Student: The target is a bacterial DUF1937 domain-containing protein: MIYLASPYSHADPEIREKRFRNVCIAAARLIRAEHVVFSPIAHGHPIAEHGLPSDWQYWERHDREQLKRCDEVVVLMLDGWRESVGVQAEIRIAGELGKPVWYVAPDWSPTLATVATEGKC

The starting minibinder is: GRKLSKKEENKIAKDILKLIYEKQKKGRSPSLREIIKEFEKKGISKKTIKRILYELQKNGQIAVSLGDEDDPKGLVFTIAYPEEYEKLLAQ

The predicted pose of the binder on its target:
């Protein structure tokens, strides 16, 4: 089971919506490849529309419990992933739990694909 | 648990890089499943294969992507700097 980590929080709701759509694209590609996937953003974005905060501090306990149940983490390197409090926390938790972390560039949205410099978070 | 020596891990890493490179020359990127399948035949555990791939990614020797929409294989791997890798093969 893959925990699909990606940046979400932003002051601009249009950027949050774009981040949600991009992680859904990544999740769909993984599911079509027969992976079992949990994305905290694909899960939490539509739920938060019903009066919940969307920040990592609020969702941390919920998402940590799901991460514990996953075998590995995939970090989708959308713009802002390095600065994301949630993504960086998820990388640390995966390290504490001894789970492998993969850093993946979104091929449909060109970004830097160099993983070595980004894997040192 | 049984631990592999550094020499054993380096040999496995070289063999994994060779597989990735050979597929890449044919215009393909092998998936995580394809790499696991090939090296489990040689008695190497899935856990060991993933750990070596993680270290190769961390060292900048490979890149990871989701592949093309037309052939969704999940995580796929490429040699990050194929010209540098080719120089090492020529030695």
């Amino acid at each position: 089971m893959i925990y699909l980590a990606s940046p979400y929080s932003h002051a601009d709701p249009e950027i949050r919506e774009k981040r949600f759509r991009n992680v859904c694209i990544a999740a769909a590609r993984l599911i079509r490849a027969e992976h079992v996937v949990f994305s905290p953003i694909a899960h939490g974005h539509p739920i938060a529309e019903h009066g919940l905060p969307s920040d990592w501090q609020y969702w941390e306990r919920h998402d940590r419990e799901q991460l514990k149940r996953c075998d590995e983490v995939v970090v989708l390197m959308l713009d802002g992933w390095r600065e994301s409090v949630g993504v960086q926390a998820e990388i640390r938790i995966a390290g504490e739990l001894g789970k492998p972390v993969w850093y993946v560039a979104p091929d449909w949205s060109p970004t830097l694909a160099t993983v070595a410099t980004e894997g040192k978070c | 648990g049984r631990k592999l020596s550094k020499k054993e891990e380096n040999k496995i890493a070289k063999d994994i890089l060779k597989l990735i490179y050979e597929k890449q020359k044919k215009g393909r990127s092998p998936s995580l499943r394809e790499i696991i399948k090939e090296f489990e035949k040689k008695g190497i555990s899935k856990k060991t294969i993933k750990r070596i791939l993680y270290e190769l990614q961390k060292n900048g020797q490979i890149a990871v992507s989701l592949g093309d929409e037309d052939d969704p294989k999940g995580l796929v791997f490429t040699i990050a700097y194929p010209e540098e890798y080719e120089k090492l093969l020529a030695q």

How does it sit?

Tutor: All structures and binding effects here are computed, not measured in a laboratory. On the binder's third helix, Lys50 pairs with target Glu72, while Leu53, Tyr54 and Gln57 meet target Val101 to Tyr103. On its first strand, Val64 touches target Val104, and Leu66 nestles among target Ala26, Leu30, Val104 and Trp108. This is our baseline.

Student: Would Val64Tyr/Leu66Tyr be a stronger or weaker candidate for binding?

Tutor: Much weaker, by prediction. Two aliphatic side chains resting on target Val104 become bulky rings, and no reliable pose emerges. Crowding is a plausible cause.

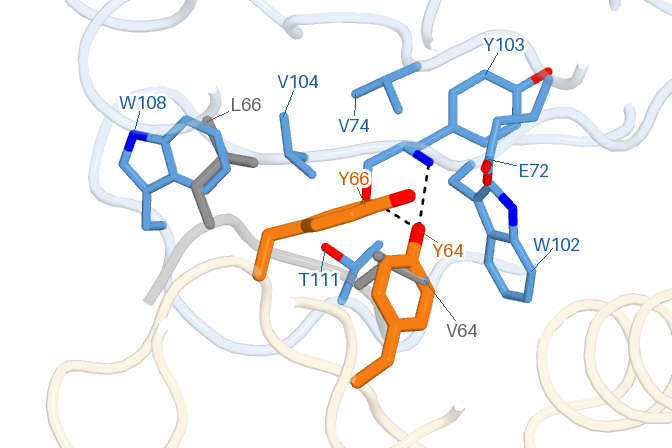
Val64Tyr/Leu66Tyr near target Trp102, Val104 and Trp108, with old side chains gray, new ones orange and target residues blue. Dashes in these pictures mark polar contacts in a single prediction; only those that persist from model to model count as bonds in the text.

Student: Explain what Lys58Asn/Tyr81Arg does to binding.

Tutor: It leaves predicted binding about unchanged. Neither binder position has a lasting contact with the target, before or after.

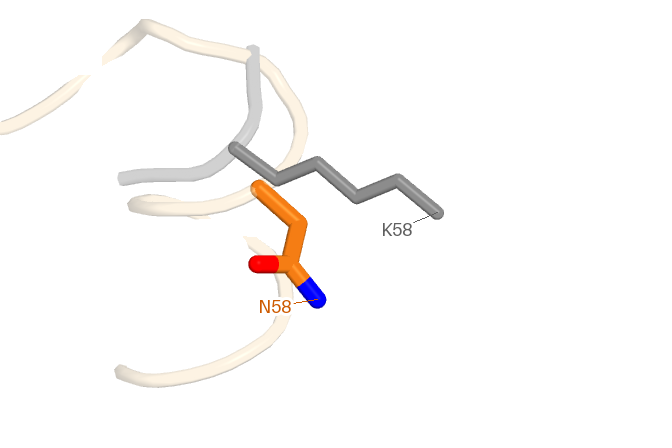
Lys58Asn, with no target residue close enough to draw.

Student: Does Arg33Asp/Gln57Ile still hold onto the target as well?

Tutor: No, it is expected to hold less well. Binder Arg33 hydrogen-bonds to the target backbone at Ala33 and Glu34, as binder Gln57 does at Tyr103. Neither new side chain can donate such bonds, which may explain the loss, though the variant's placement is uncertain.

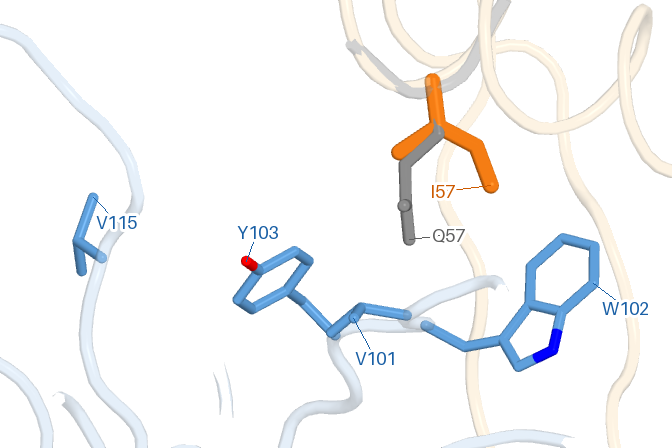
Gln57Ile beside target Val101, Trp102 and Tyr103.

Student: Would Leu66Glu/Pro72Trp be stronger or weaker?

Tutor: Far weaker, the predictions suggest, with no dependable pose. Binder Pro72 normally leans on target Arg32, but the likelier trouble is a charge entering the greasy site of binder Leu66.

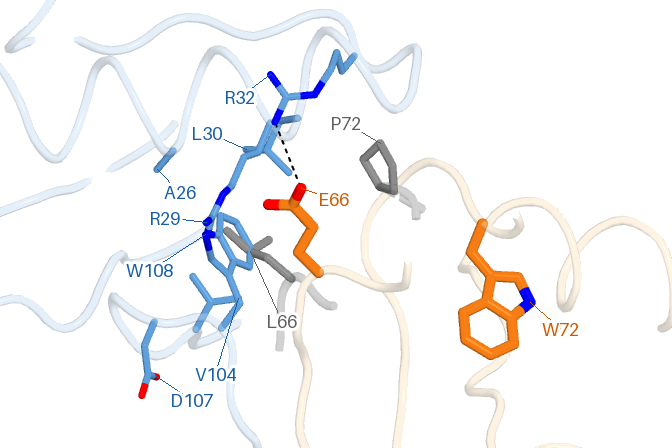
Leu66Glu/Pro72Trp with target Leu30, Arg32, Val104 and Trp108.

Student: What does Ser65Arg/Leu75Asp do?

Tutor: It severely impairs modelled binding, leaving the pose unresolved. Binder Ser65 only grazes the target, whereas binder Leu75 covers target Val74 and Trp102, probably poor company for aspartate.

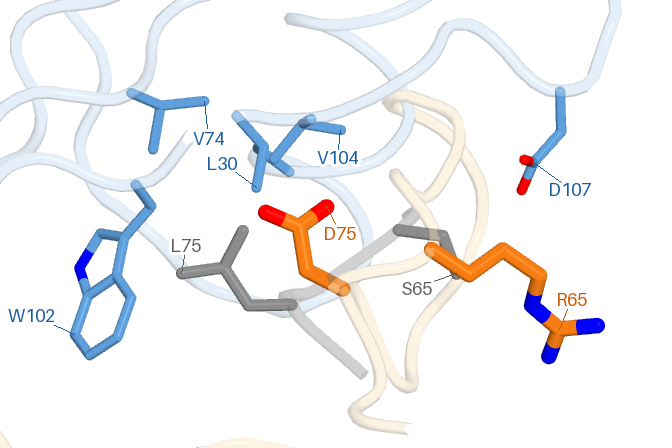
Ser65Arg/Leu75Asp laid onto the earlier pose, near target Val74, Trp102 and Asp107.

Student: Does Gln57Asp/Leu66Tyr hold on as well as the baseline?

Tutor: No, its predicted hold is far poorer, with no convincing placement. Aspartate may forfeit glutamine's bond to the target Tyr103 backbone, and tyrosine may fit badly where leucine meets target Leu30 and Val104.

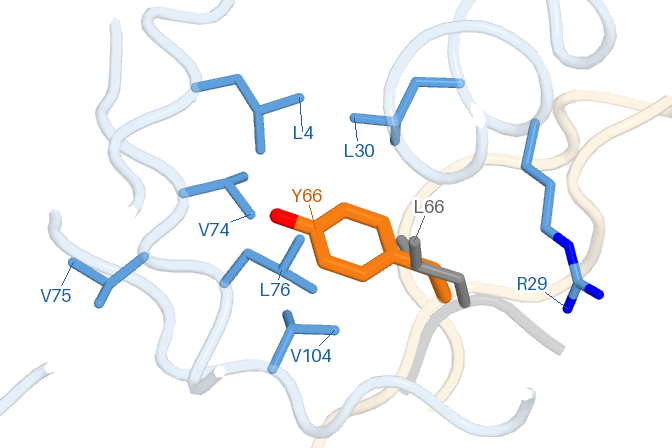
Leu66Tyr laid onto the earlier pose, among target Arg29, Leu30 and Val104.

Student: Is Gln57His/Glu69Asp a stronger or weaker candidate?

Tutor: Much stronger by prediction, and it becomes the baseline. Binder His57 keeps the bond to the target Tyr103 backbone and adds packing against target Trp102. Where binder Glu69 only brushes target Arg29 and Arg32, the shorter aspartate forms salt bridges with both. Binder Tyr54 and Leu66 gain hydrogen bonds to the target backbone at Val101 and Ala105, although binder Leu53 and Leu75 lose packing. The two mutations' contributions cannot be separated here.

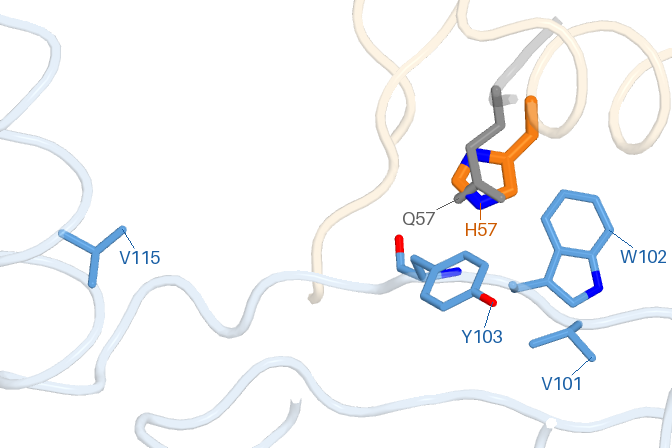
Gln57His beside target Val101, Trp102 and Tyr103.

Student: Explain how Tyr54Arg/Gly67Asp affects binding.

Tutor: It greatly impairs computed binding. Binder Arg54 still touches target Pro100 and Trp102, but loses tyrosine's packing and hydrogen bond at target Val101. Binder position 67 keeps its backbone bond to target Arg29, so suspicion falls more on losing tyrosine.

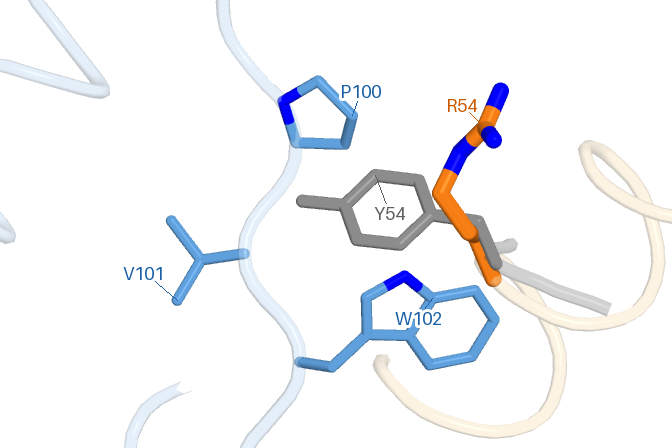
Tyr54Arg with target Pro100, Val101 and Trp102.

Student: Does His57Trp/Asp69Leu grip as well as before?

Tutor: No, it is predicted to grip less well. Tryptophan reaches target Thr111 to Ala113 but gives up the bond to target Tyr103, and leucine cannot make aspartate's salt bridges. Binder Val64 also loses its backbone bond to target Ala105. The extra packing apparently fails to compensate.

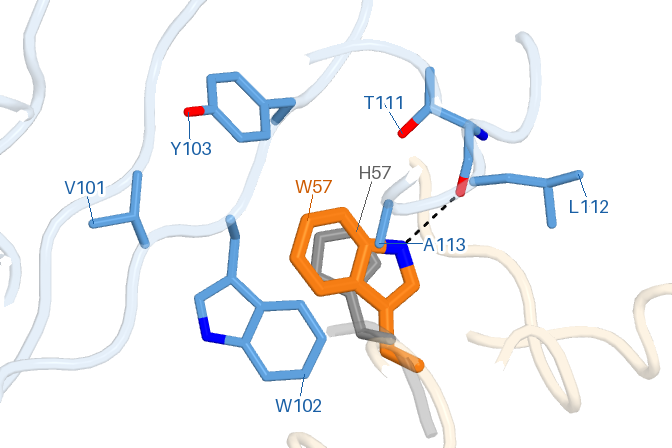
His57Trp with target Trp102, Tyr103, Thr111 and Leu112.

Student: Would Lys50Glu/Val64Tyr bind more strongly or more weakly?

Tutor: Far more weakly, as modelled, and without a trustworthy pose. Glutamate may repel target Glu72, lysine's former partner, while tyrosine may crowd target Val104.

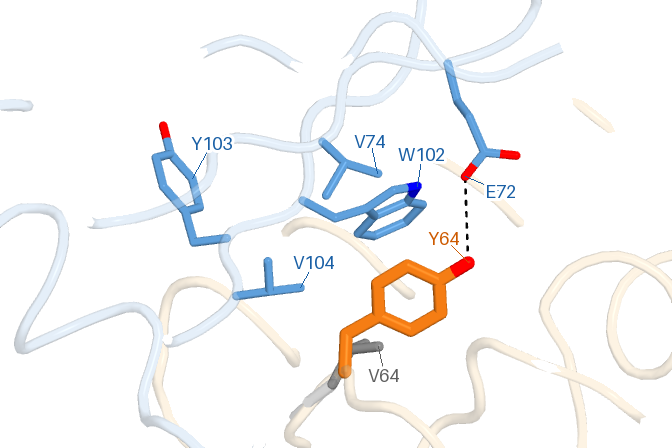
Val64Tyr near target Glu72, Trp102 and Val104.

Student: What is the effect of Lys50Asp/Leu66Trp?

Tutor: It sharply impairs predicted binding. The salt bridge to target Glu72 becomes a meeting of like charges. Tryptophan keeps leucine's neighbours, but the binder shifts, and its Tyr54 and His57 lose their bonds to the target backbone. Repulsion, bulk or both could be responsible.

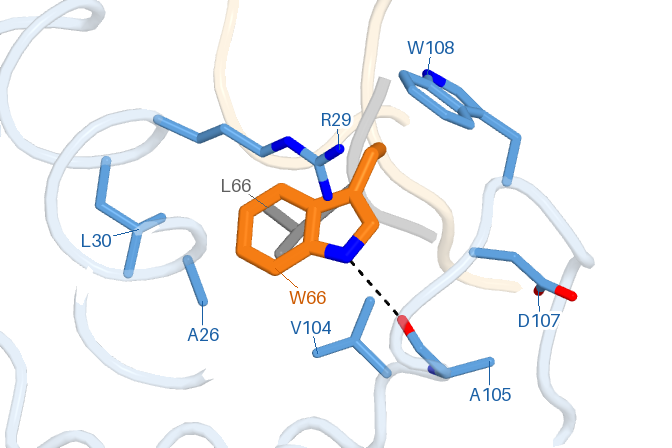
Leu66Trp among target Ala26, Leu30, Val104 and Trp108.

Student: Does Lys50Pro/Pro72Trp still hold on as well?

Tutor: Yes, about as well, by prediction. Tryptophan takes over proline's contact with target Arg32. The salt bridge to target Glu72 disappears, suggesting it is dispensable. The baseline stays.

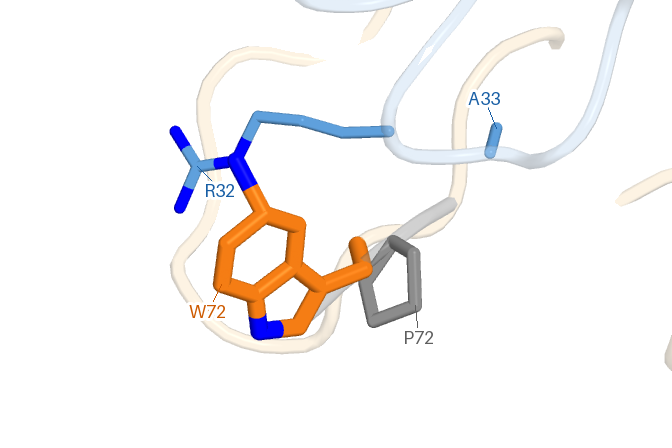
Pro72Trp beside target Arg32 and Ala33.

Student: Would Leu53Val/Leu66Asp be stronger or weaker?

Tutor: Much weaker in the predictions, with no settled pose. Binder Leu53 now only skims target Trp102, so the likelier cost is swapping binder Leu66 for a short, charged side chain in a hydrophobic site.

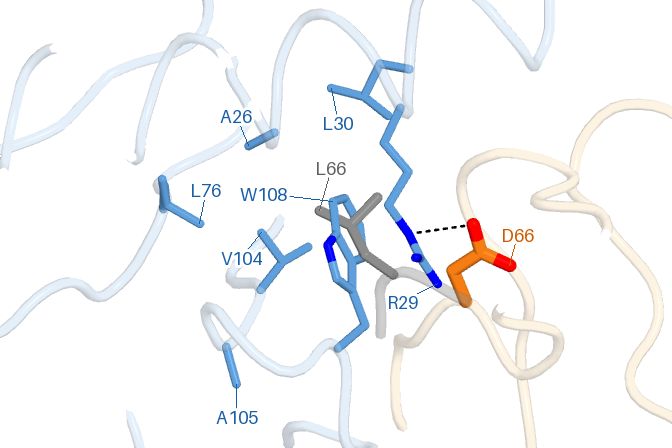
Leu66Asp among target Ala26, Leu30, Val104 and Trp108.

Student: Explain what Leu32Glu/Asp69Arg does.

Tutor: It leaves computed binding roughly unchanged, so the baseline stands. The salt bridges to target Arg29 and Arg32 vanish, and binder position 32 goes from grazing target His35 to placing a like charge near target Glu72. Extra packing by binder Val64 and Leu66 may compensate, but the contacts do not really explain this result.

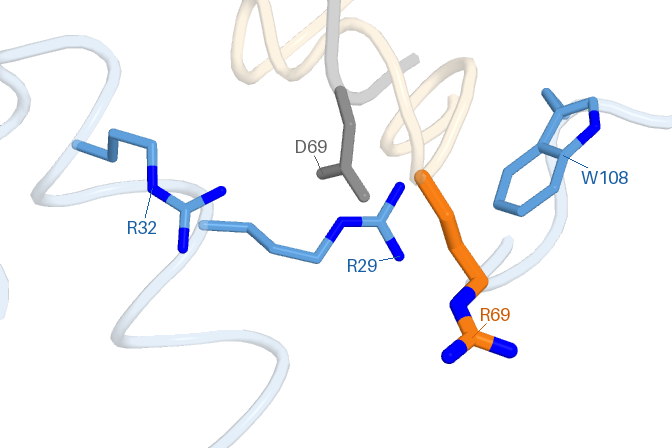
Asp69Arg near target Arg29, Arg32 and Trp108.

Student: Does Val64Tyr/Asp69Gln hold the target as firmly?

Tutor: No, its expected hold is far weaker. Glutamine loses the salt bridges, but so does the preceding variant, which points toward tyrosine. The ring keeps valine's contacts and adds target Trp102, yet binder Leu66 comes away from target Val104, perhaps through crowding.

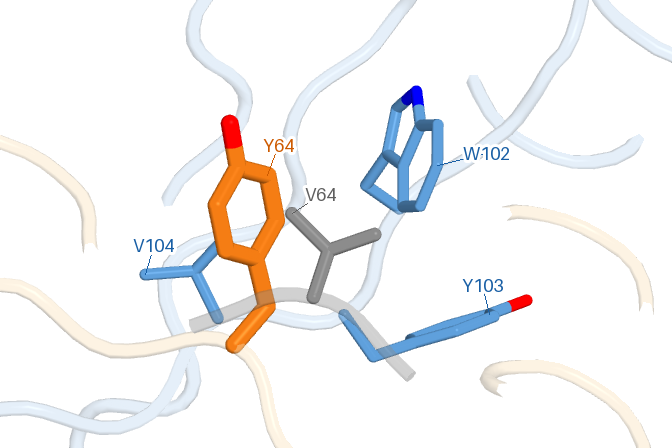
Val64Tyr with target Trp102, Tyr103 and Val104.

Student: Is Lys50Ile/Tyr54Phe a stronger or weaker candidate?

Tutor: Far weaker, as predicted. Phenylalanine keeps tyrosine's packing but lacks the hydroxyl that bonds to the target Val101 backbone. The binder shifts, breaking the backbone bond between its Val64 and target Ala105. Isoleucine drops the salt bridge to target Glu72, but the proline variant tolerates that, so the missing hydroxyl is the likelier cause.

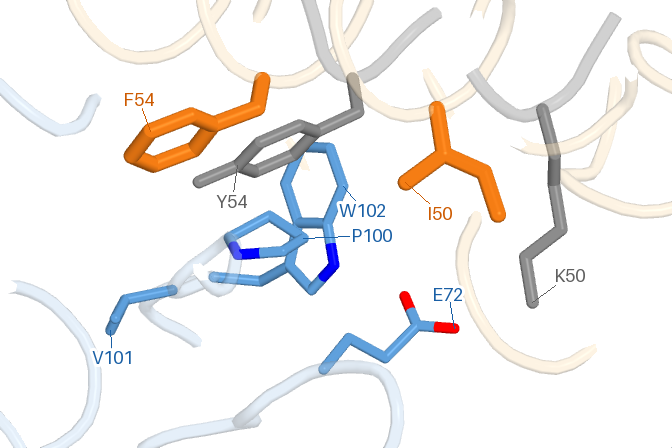
Lys50Ile/Tyr54Phe with target Glu72, Pro100, Val101 and Trp102.

Student: What does Ser29Ala/Ser65Ala do to binding?

Tutor: It enhances predicted binding and becomes the baseline. Binder position 29, previously without a stable contact, now meets target Trp108. Binder Ala65 keeps serine's contact with target Ala105 and also reaches that tryptophan, to which binder Leu66 adds a backbone hydrogen bond. Methyl groups plausibly suit the ring better than hydroxyls, though neither mutation is tested alone.

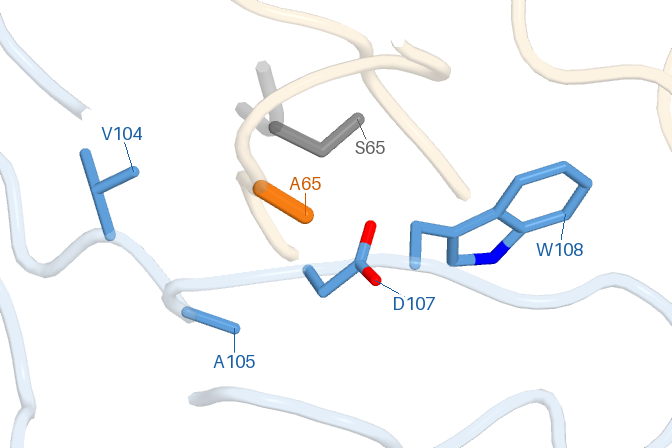
Ser65Ala beside target Ala105, Asp107 and Trp108.

Student: Does Ala63Leu/Val64Ala still hold on as well?

Tutor: Yes, about equally in the model, so it is not carried forward. Leucine loses alanine's faint touch on target Ala116. Binder Ala64 keeps its contact with target Val104 and its backbone bond to target Ala105, while binder Phe77 takes over against target Trp102.

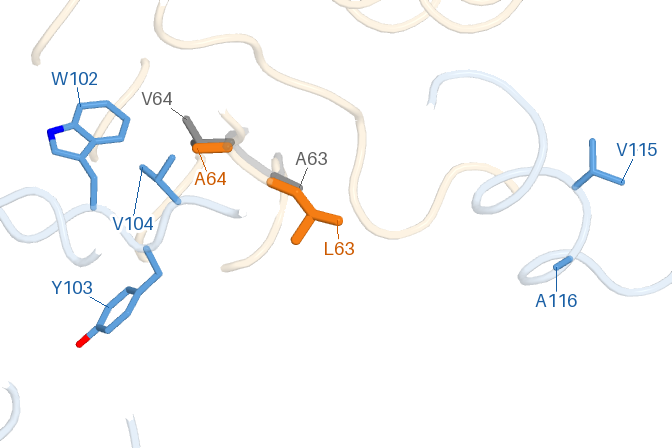
Ala63Leu/Val64Ala near target Trp102, Val104 and Ala116.

Student: Which design is best overall?

Tutor: The one carrying Ser29Ala/Gln57His/Ser65Ala/Glu69Asp, predicted to bind far better than the start, with a confidently modelled interface: GRKLSKKEENKIAKDILKLIYEKQKKGRAPSLREIIKEFEKKGISKKTIKRILYELHKNGQIAVALGDDDDPKGLVFTIAYPEEYEKLLAQ

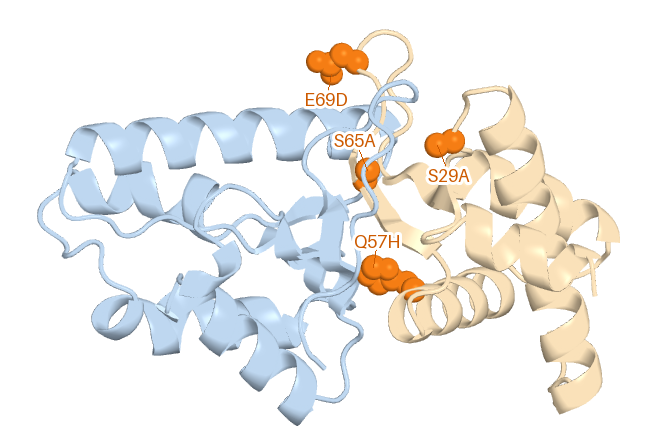
The final complex, with the target pale blue, the binder pale orange and side chains that differ from the start as orange spheres.

Student: What does this target want from a binder?

Tutor: Because the mutations come in pairs, individual preferences are inferences. The predictions favor a binder strand bonded to the target backbone at Ala105 and Trp108, with a compact side chain at 64 and leucine at 66 against the hydrophobic patch. They favor alanines at binder 29 and 65 against target Trp108, and binder Tyr54 and His57, whose rings both pack and hydrogen-bond along target Val101 to Tyr103. The salt bridges of binder Lys50 and Asp69 suit their partners but appear replaceable.

On the binder, the predictions disfavor charged or aromatic residues at 66, tyrosine at 64 and replacing Tyr54. Less certainly, they also disfavor acidic residues at 33, 50 and 75, and side chains at 57 that give up the bond to target Tyr103.